Scientist: This site mixes exposed hydrophobic side chains with acidic ones, mostly on strands, so a binder must cover greasy patches without stranding charges. The target is a DUF7448 domain-containing protein from Macrococcus, and the binder a nanobody, each numbered sequentially.

Target: MERYITVNKEVFVSDEYIKADKGDYVLNVSDLNETDGFTQFVLLFDGEQYCCEDANVNIIGDNPFNKSLFVSGIKIESLDNYETEDGWGLDSGGAMKVTLITPGDIYVIIFYNAHNGYYSHSIEMEHLENGEISFKYNDCI

Starting binder, our reference: QVQLVETGGGLVQPGGSLRLSCTASGFTFDRFNMTWYRQAPGKQRELVAVIDPVGNKTNYTDSVRGRFTISRDNTKNMVYLQMNSLKPEDTAVYYCNVLGLRSWGQGTQVTVSS

Modelled complex:
Amino acid sequence: MERYITVNKEVFVSDEYIKADKGDYVLNVSDLNETDGFTQFVLLFDGEQYCCEDANVNIIGDNPFNKSLFVSGIKIESLDNYETEDGWGLDSGGAMKVTLITPGDIYVIIFYNAHNGYYSHSIEMEHLENGEISFKYNDCI
Amino acid sequence: QVQLVETGGGLVQPGGSLRLSCTASGFTFDRFNMTWYRQAPGKQRELVAVIDPVGNKTNYTDSVRGRFTISRDNTKNMVYLQMNSLKPEDTAVYYCNVLGLRSWGQGTQVTVSS
């Protein structure tokens, strides 16, 4: 799966969302504090740990969370292969790469599950653009 | 804990009207867009209407535009959906939510019988 979402707005990037369950990893990109705020992207990833797995998040480079940023776009990519920081690949798990594109920097957040194929973890995304759902995705990785 | 409780559904004739209510608790209500969704039997849940945090901006799916009106009362933590000129194709369970991820409330059934 690959998707690009045009934003071109000042947004706040949060790791919190009121519908998140305990153990969820969250990416919440929202313009709700702007005068014309009607745009929000939320990703929830089930990070609950079970035996023999590593469901986690890797932030590459600078941390975008808890800041206001001008975001040009959000790129979302399923990764067929991903190596952890110690060089091990995914077993039967999966990874989702999210890139926040700004005029100055890019911010890369990788949600992954490295497991033996015993437990899958839900990943859910929804994007509201000016009051309409422009993108919705649900899977297990 | 976040709770969203929908009420006001019922059986109505085509051309009739209903007003749905949603009571919200467990979060800072006036900081969020609020939405109405609906789900007819055998269909995917669809967005119906959305209203911004202060109640100044609204949007609607095309099939209800001009017939339905979303509103909110931030002093009571409530969202409303006024449904006019109801049609049989409006028959569904109606839900309110923030952005529609994870769990949903029970919803309220609206039935428009010919």
């Amino acid at each position: 799966m690959e998707r690009y979402i045009t934003v071109n707005k000042e947004v706040f990037v949060s790791d919190e969302y009121i519908k998140a369950d305990k153990g969820d990893y969250v990416l919440n990109v929202s313009d709700l504090n702007e005068t014309d705020g009607f745009t929000q992207f939320v990703l929830l990833f089930d990070g609950e740990q079970y035996c023999c797995e590593d469901a986690n998040v890797n932030i590459i480079g600078d941390n975008p969370f808890n800041k206001s940023l001008f975001v040009s776009g959000i790129k979302i990519e399923s990764l067929d292969n991903y190596e952890t920081e110690d060089g091990w690949g995914l077993d039967s798990g999966g990874a989702m790469k999210v890139t926040l594109i700004t005029p100055g920097d890019i911010y890369v957040i990788i949600f992954y599950n490295a497991h033996n194929g015993y437990y899958s973890h839900s990943i859910e995304m929804e994007h509201l653009e000016n009051g309409e759902i422009s993108f919705k995705y649900n899977d297990c990785i | 804990q976040v709770q969203l409780v929908e009420t006001g559904g019922g059986l109505v004739q085509p051309g009739g009207s209903l007003r749905l209510s949603c009571t919200a608790s467990g979060f800072t209500f006036d900081r969020f867009n609020m939405t109405w969704y609906r789900q007819a039997p055998g269909k995917q849940r669809e967005l119906v209407a959305v209203i911004d945090p202060v109640g100044n901006k609204t949007n609607y799916t095309d099939s209800v535009r001009g017939r339905f009106t979303i509103s909110r009362d931030n002093t009571k933590n409530m969202v409303y959906l006024q449904m006019n000129s109801l049609k049989p194709e409006d028959t569904a369970v109606y839900y309110c939510n923030v952005l529609g991820l994870r769990s949903w409330g029970q919803g309220t059934q609206v039935t428009v019988s010919s």

Colleague: All structures and verdicts here come from computation, with no affinity measured.

Scientist: Take Arg31Tyr+Pro53Trp+Val98Leu. Arg31 in CDR1 and Pro53 in CDR2 graze target Leu32, while Val98 in CDR3 rests on target Ile18. Is association weakened or strengthened?

Colleague: Greatly weakened, the prediction says. No reliable pose emerges. Three enlarged or reshaped side chains may crowd the interface, but their effects are inseparable.

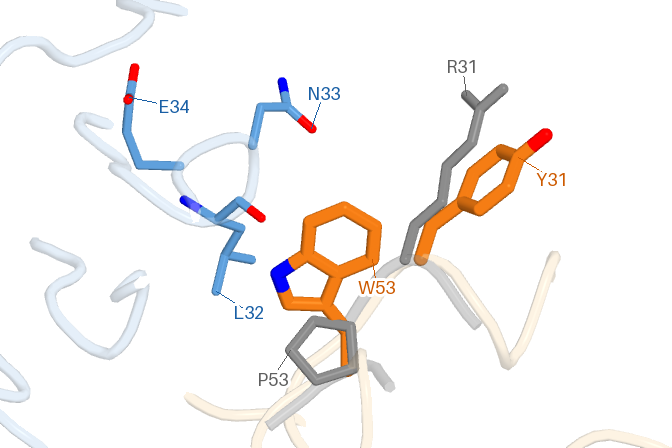
Pro53Trp and Arg31Tyr on the reference pose near target Leu32 and Glu34, with old side chains gray, new ones orange and target residues blue. In every panel, a dashed line is a polar contact in that particular model; only those that persist from model to model count as bonds in the text.

Scientist: In Arg31Met+Leu99Ile+Ser103Arg, Leu99 contacts target Gln40, Val42, Glu126 and Leu128. Its backbone hydrogen-bonds to target Tyr17, and Ser103's to target Lys19. Tightened or loosened?

Colleague: Much loosened, by the look of the model, which finds no convincing placement. Isoleucine branches nearer the backbone and might fit Leu99's niche poorly.

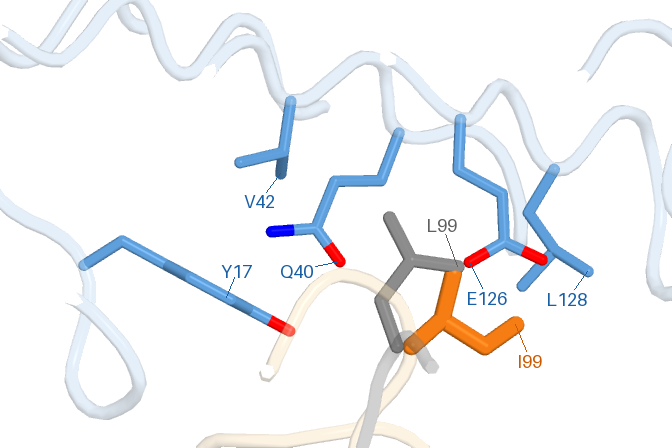
Leu99Ile on the reference pose, with target Gln40, Val42 and Leu128.

Scientist: Asn33, Asp52 and Lys57 all touch target Phe38. Asn33 also meets target Leu128, and Lys57 hydrogen-bonds to target Asp36's backbone. Does Asn33Lys+Asp52Ile+Lys57Leu weaken binding?

Colleague: Yes, sharply, as predicted, leaving the pose uncertain. Lys33 could put charge against hydrophobic surface, and leucine cannot supply Lys57's side-chain bond.

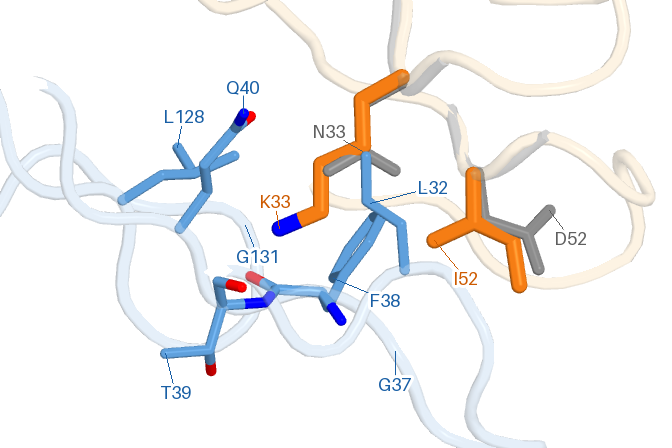
Asn33Lys and Asp52Ile on the reference pose, with target Phe38 and Leu128.

Scientist: Now Val50His+Gly100Asn+Arg102Asn. Val50 lies against target Phe38 and Gly131. Gly100's backbone bonds to target Glu126, and Arg102 forms salt bridges with target Asp21, Asp24 and Glu124. Better, worse or a tie?

Colleague: Far worse in the prediction, without a dependable pose. Losing a positive charge amid three carboxylates plausibly contributes.

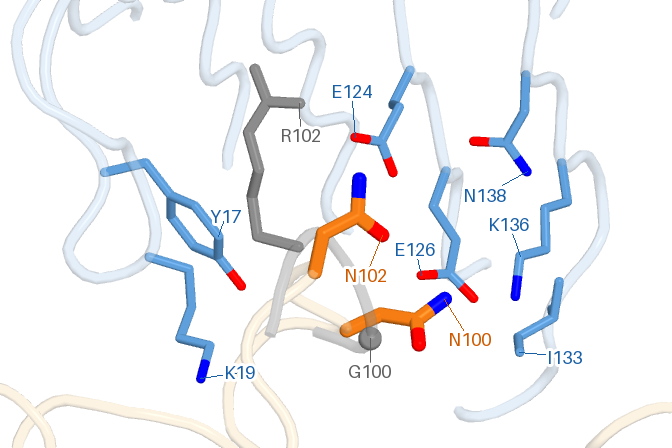
Arg102Asn and Gly100Asn on the reference pose, with target Glu124 and Glu126.

Scientist: Val50Glu+Pro53Val+Arg102Tyr also changes that arginine, along with the residues beside target Phe38 and Leu32. Does it weaken the interaction?

Colleague: Yes, the modelled interaction weakens greatly, and docking is unresolved. Tyrosine cannot form salt bridges, and Glu50 would bring charge to an aromatic contact.

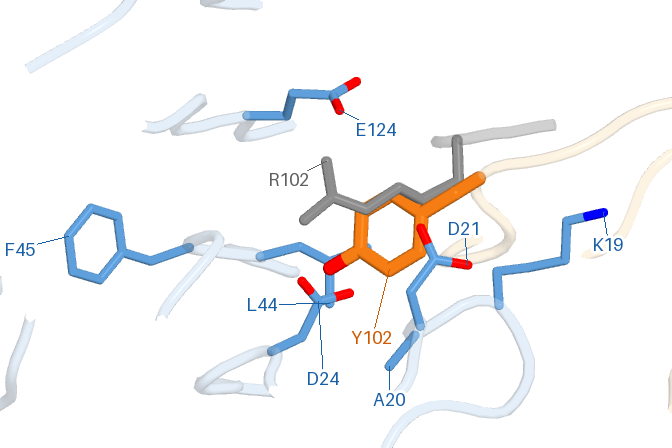
Arg102Tyr on the reference pose, with target Asp21, Asp24 and Glu124.

Scientist: Imagine Phe27Tyr+Ile51Met+Arg102Asn. Phe27 leans on target Ile18, and Ile51 skims target Phe38. How would affinity compare?

Colleague: Expected affinity is far lower, with no trustworthy pose. The other two mutations look mild, which casts suspicion on Arg102Asn without isolating it.

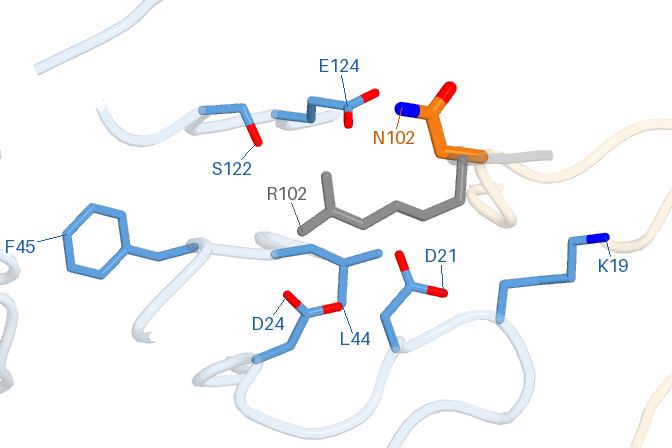
Arg102Asn on the reference pose, with target Asp21, Asp24 and Glu124.

Scientist: Consider Lys57Trp+Thr58Ile+Leu101Phe. Thr58 brushes target Phe38 beside Lys57, while Leu101 nestles against target Val42, Leu44 and residues 124 to 126. Weaker or stronger association?

Colleague: Predicted to be much weaker, and the candidate finds no clear seat. Rigid rings may not fit where flexible chains do.

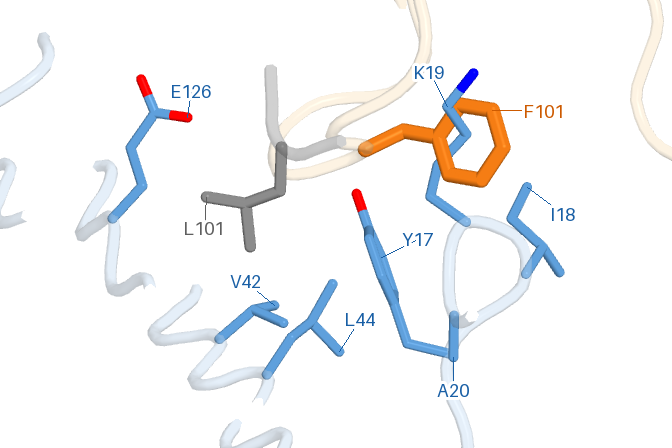
Leu101Phe on the reference pose, with target Val42, Leu44 and Glu126.

Scientist: Phe27Leu+Arg31Lys+Leu99Glu alters the contacts with target Ile18, Leu32 and the Val42 patch. Is binding tightened or loosened?

Colleague: Greatly loosened, it appears from the computation, with no settled pose. Glu99 would face hydrophobic residues and target Glu126's like charge.

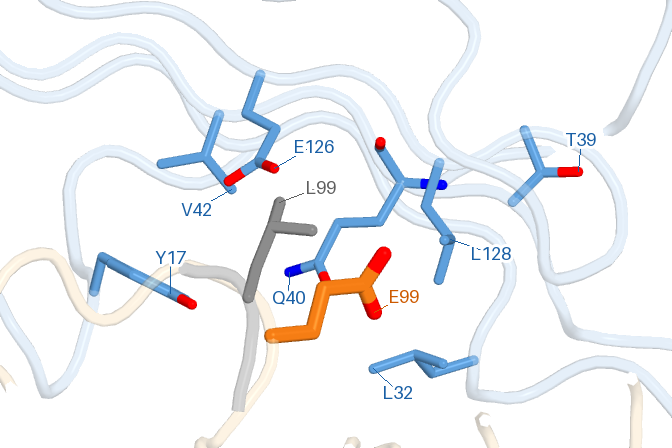
Leu99Glu on the reference pose, with target Val42, Glu126 and Leu128.

Scientist: Does Phe27Leu+Arg31His+Val50Trp weaken binding? The original residues meet target Ile18, Leu32 and Phe38, respectively.

Colleague: Yes, severely in the model. Without a credible pose, contacts cannot explain why, though tryptophan may be oversized here.

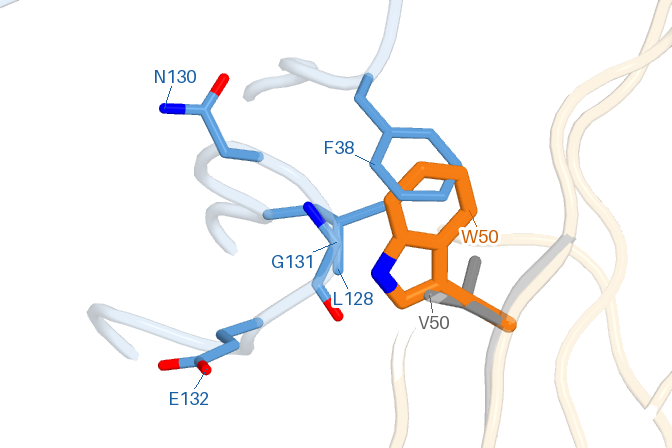
Val50Trp on the reference pose, with target Phe38, Leu128 and Gly131.

Scientist: Ile51Leu+Arg102Asn+Ser103Trp changes a glancing contact with target Phe38, the salt-bridging arginine and the serine bonded to target Lys19. Better, worse or tied?

Colleague: Far worse, as computed, with placement again uncertain. The missing salt bridges could matter, as could the added bulk. The starting design remains the reference.

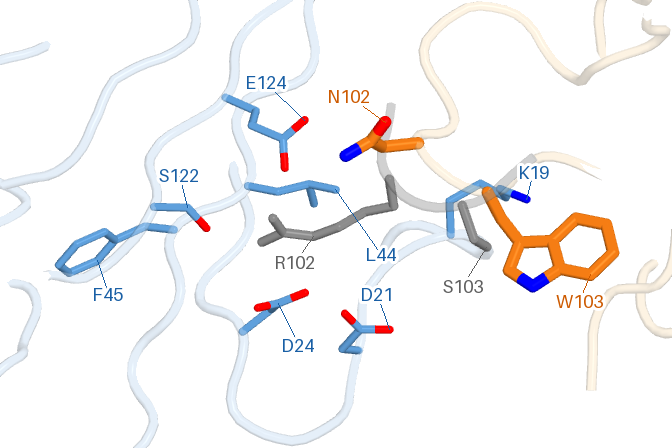
Arg102Asn and Ser103Trp on the reference pose, with target Lys19, Asp24 and Glu124.

Scientist: In Asn33Val+Asp52Asn+Asn97Tyr, the first two positions flank target Phe38, and Asn97 just reaches target Lys19. Does the interaction weaken?

Colleague: No, the predicted interaction tightens greatly, and this becomes the reference. The pose shifts. Val33 contacts target Phe38 and Gln40, bonding to the latter through its backbone. Asn52 stays against Phe38, and Tyr97 grazes target Glu126. Binder Thr28 gains hydrogen bonds to target Glu16, while Phe27 and Phe32 leave target Ile18, and Tyr37 loses its bond to Glu126. A greasier, uncharged surface may suit Phe38, but no mutation earns individual credit.

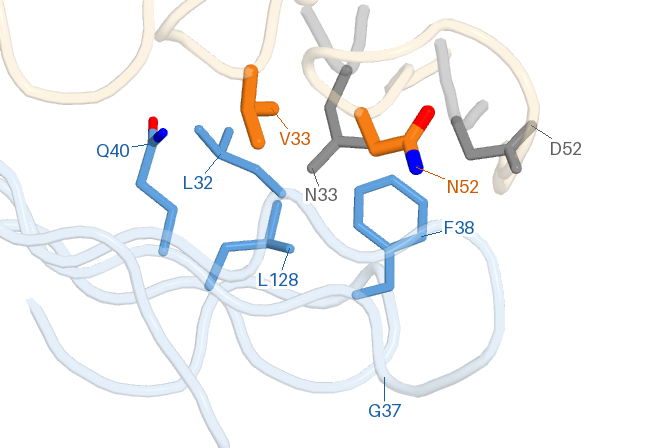
Asn33Val and Asp52Asn, with target Phe38, Gln40 and Leu128.

Scientist: Imagine adding Val50Phe+Asn56Ser+Arg102Trp. Val50 now touches target Phe38, Leu128 and Gly131, Asn56 bonds to target Glu34's backbone, and Arg102 pairs with target Glu124. How does affinity compare?

Colleague: Modelled affinity is lower than the reference's. Phe50 keeps the same neighbours, and Ser56 keeps the bond. Trp102 lies against target Leu44, Glu124 and Asn138, but that packing probably cannot replace the salt bridge.

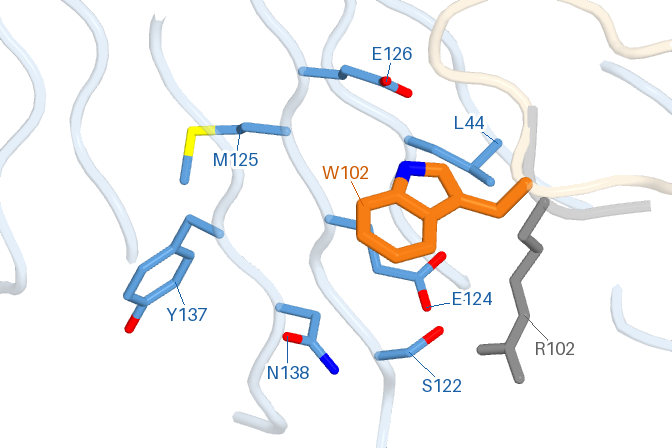
Arg102Trp, with target Leu44, Glu124 and Asn138.

Scientist: Take Tyr97Asp+Leu99Val+Gly100Lys. All three original residues meet target Glu126, Gly100 through its backbone, and Leu99 also covers target Gln40 and Leu128. Is association weakened or strengthened?

Colleague: Much weakened in the prediction, with no reliable pose. Asp97 might repel Glu126, valine shortens the hydrophobic reach, and lysine may crowd glycine's spot.

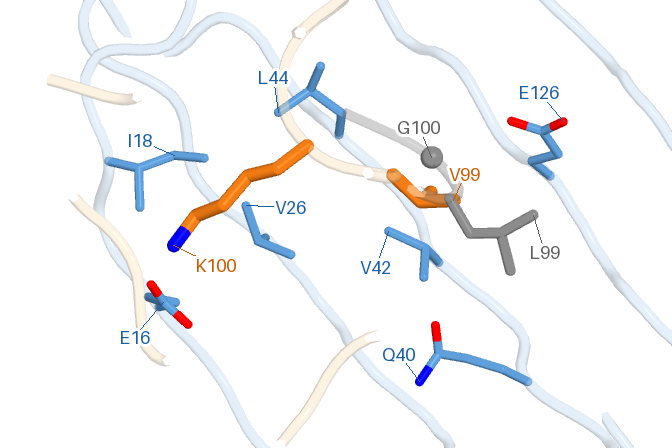
Leu99Val and Gly100Lys on the reference pose, with target Gln40, Val42 and Glu126.

Scientist: Then Arg31Asn+Val54Ile+Gly100Pro. Arg31 touches target Ser14, its backbone bonding to target Asn28 and Gln40, and Val54 rests on target Glu34. Tightened or loosened?

Colleague: Much loosened, judging by the model, and the pose is doubtful. Proline lacks a backbone NH, so it could break Gly100's bond to target Glu126.

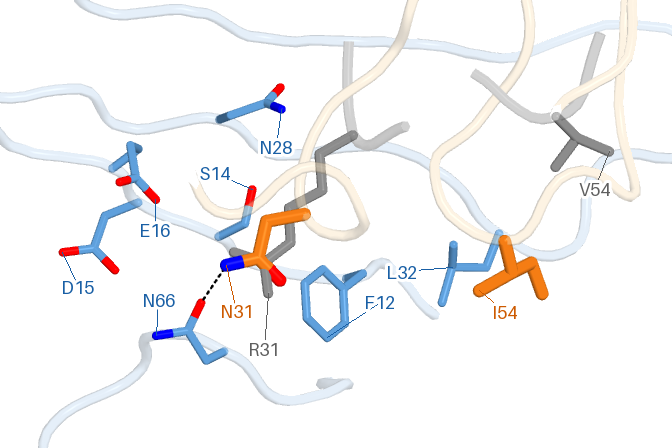
Arg31Asn and Val54Ile, with target Ser14, Glu16 and Asn28.

Scientist: Ile51 skims target Phe38, Pro53 sits against target Leu32, and Asn56 bonds to target Glu34's backbone. Does Ile51Val+Pro53Phe+Asn56Thr weaken binding?

Colleague: No, it is predicted to strengthen it, and becomes the reference. Phe53 spreads across target Ser30, Leu32, Gly37 and Gln40. Val51 and Thr56 make only glancing contact, and the Glu34 bond disappears. Binder Arg31 gains a salt bridge with target Glu16. The ring's broader coverage is a plausible cause, though not isolated.

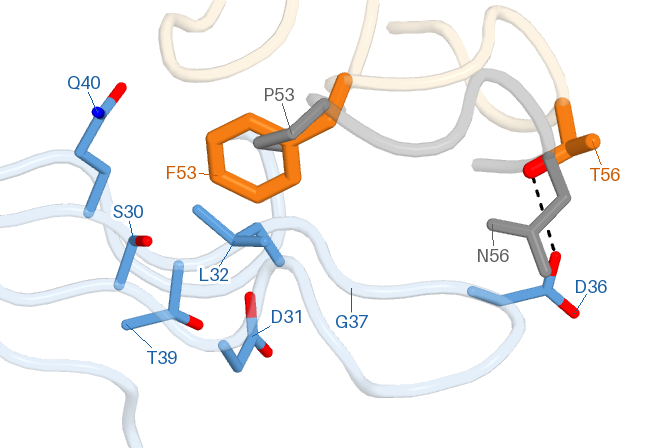
Pro53Phe and Asn56Thr, with target Ser30, Leu32, Gly37 and Gln40.

Scientist: Which design is best overall?

Colleague: That one, carrying Asn33Val+Asp52Asn+Asn97Tyr and Ile51Val+Pro53Phe+Asn56Thr. Its predicted interface is confident and far better than the start's.

Final binder: QVQLVETGGGLVQPGGSLRLSCTASGFTFDRFVMTWYRQAPGKQRELVAVVNFVGTKTNYTDSVRGRFTISRDNTKNMVYLQMNSLKPEDTAVYYCYVLGLRSWGQGTQVTVSS

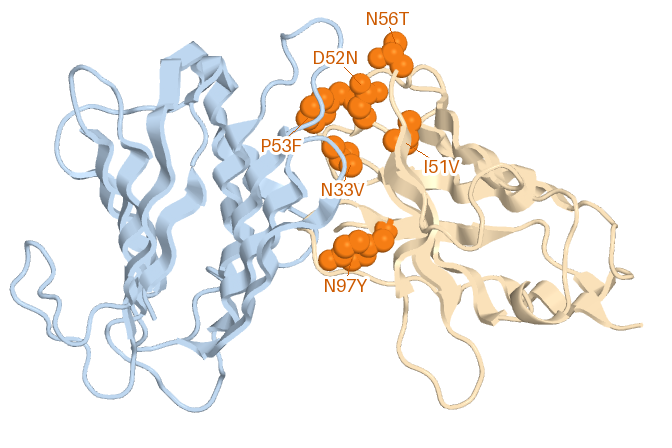
The final complex, target pale blue and binder pale orange, with side chains differing from the start as orange spheres.

Scientist: What does this target want?

Colleague: The predictions favor uncharged side chains around target Phe38, namely Val33, Val50 and Asn52, with aromatic Phe53 against target Leu32. Leu99 covers target Leu128, Leu101 now covers target Ile18 and Val26, and Gly100 offers its backbone to target Glu126. Arg31 and Arg102 supply positive partners for target Glu16 and Glu124.

They argue against removing Arg102, replacing Leu99 or Gly100, and putting charge or bulk against the hydrophobic patches. Because mutations come in threes, each of these preferences remains an inference.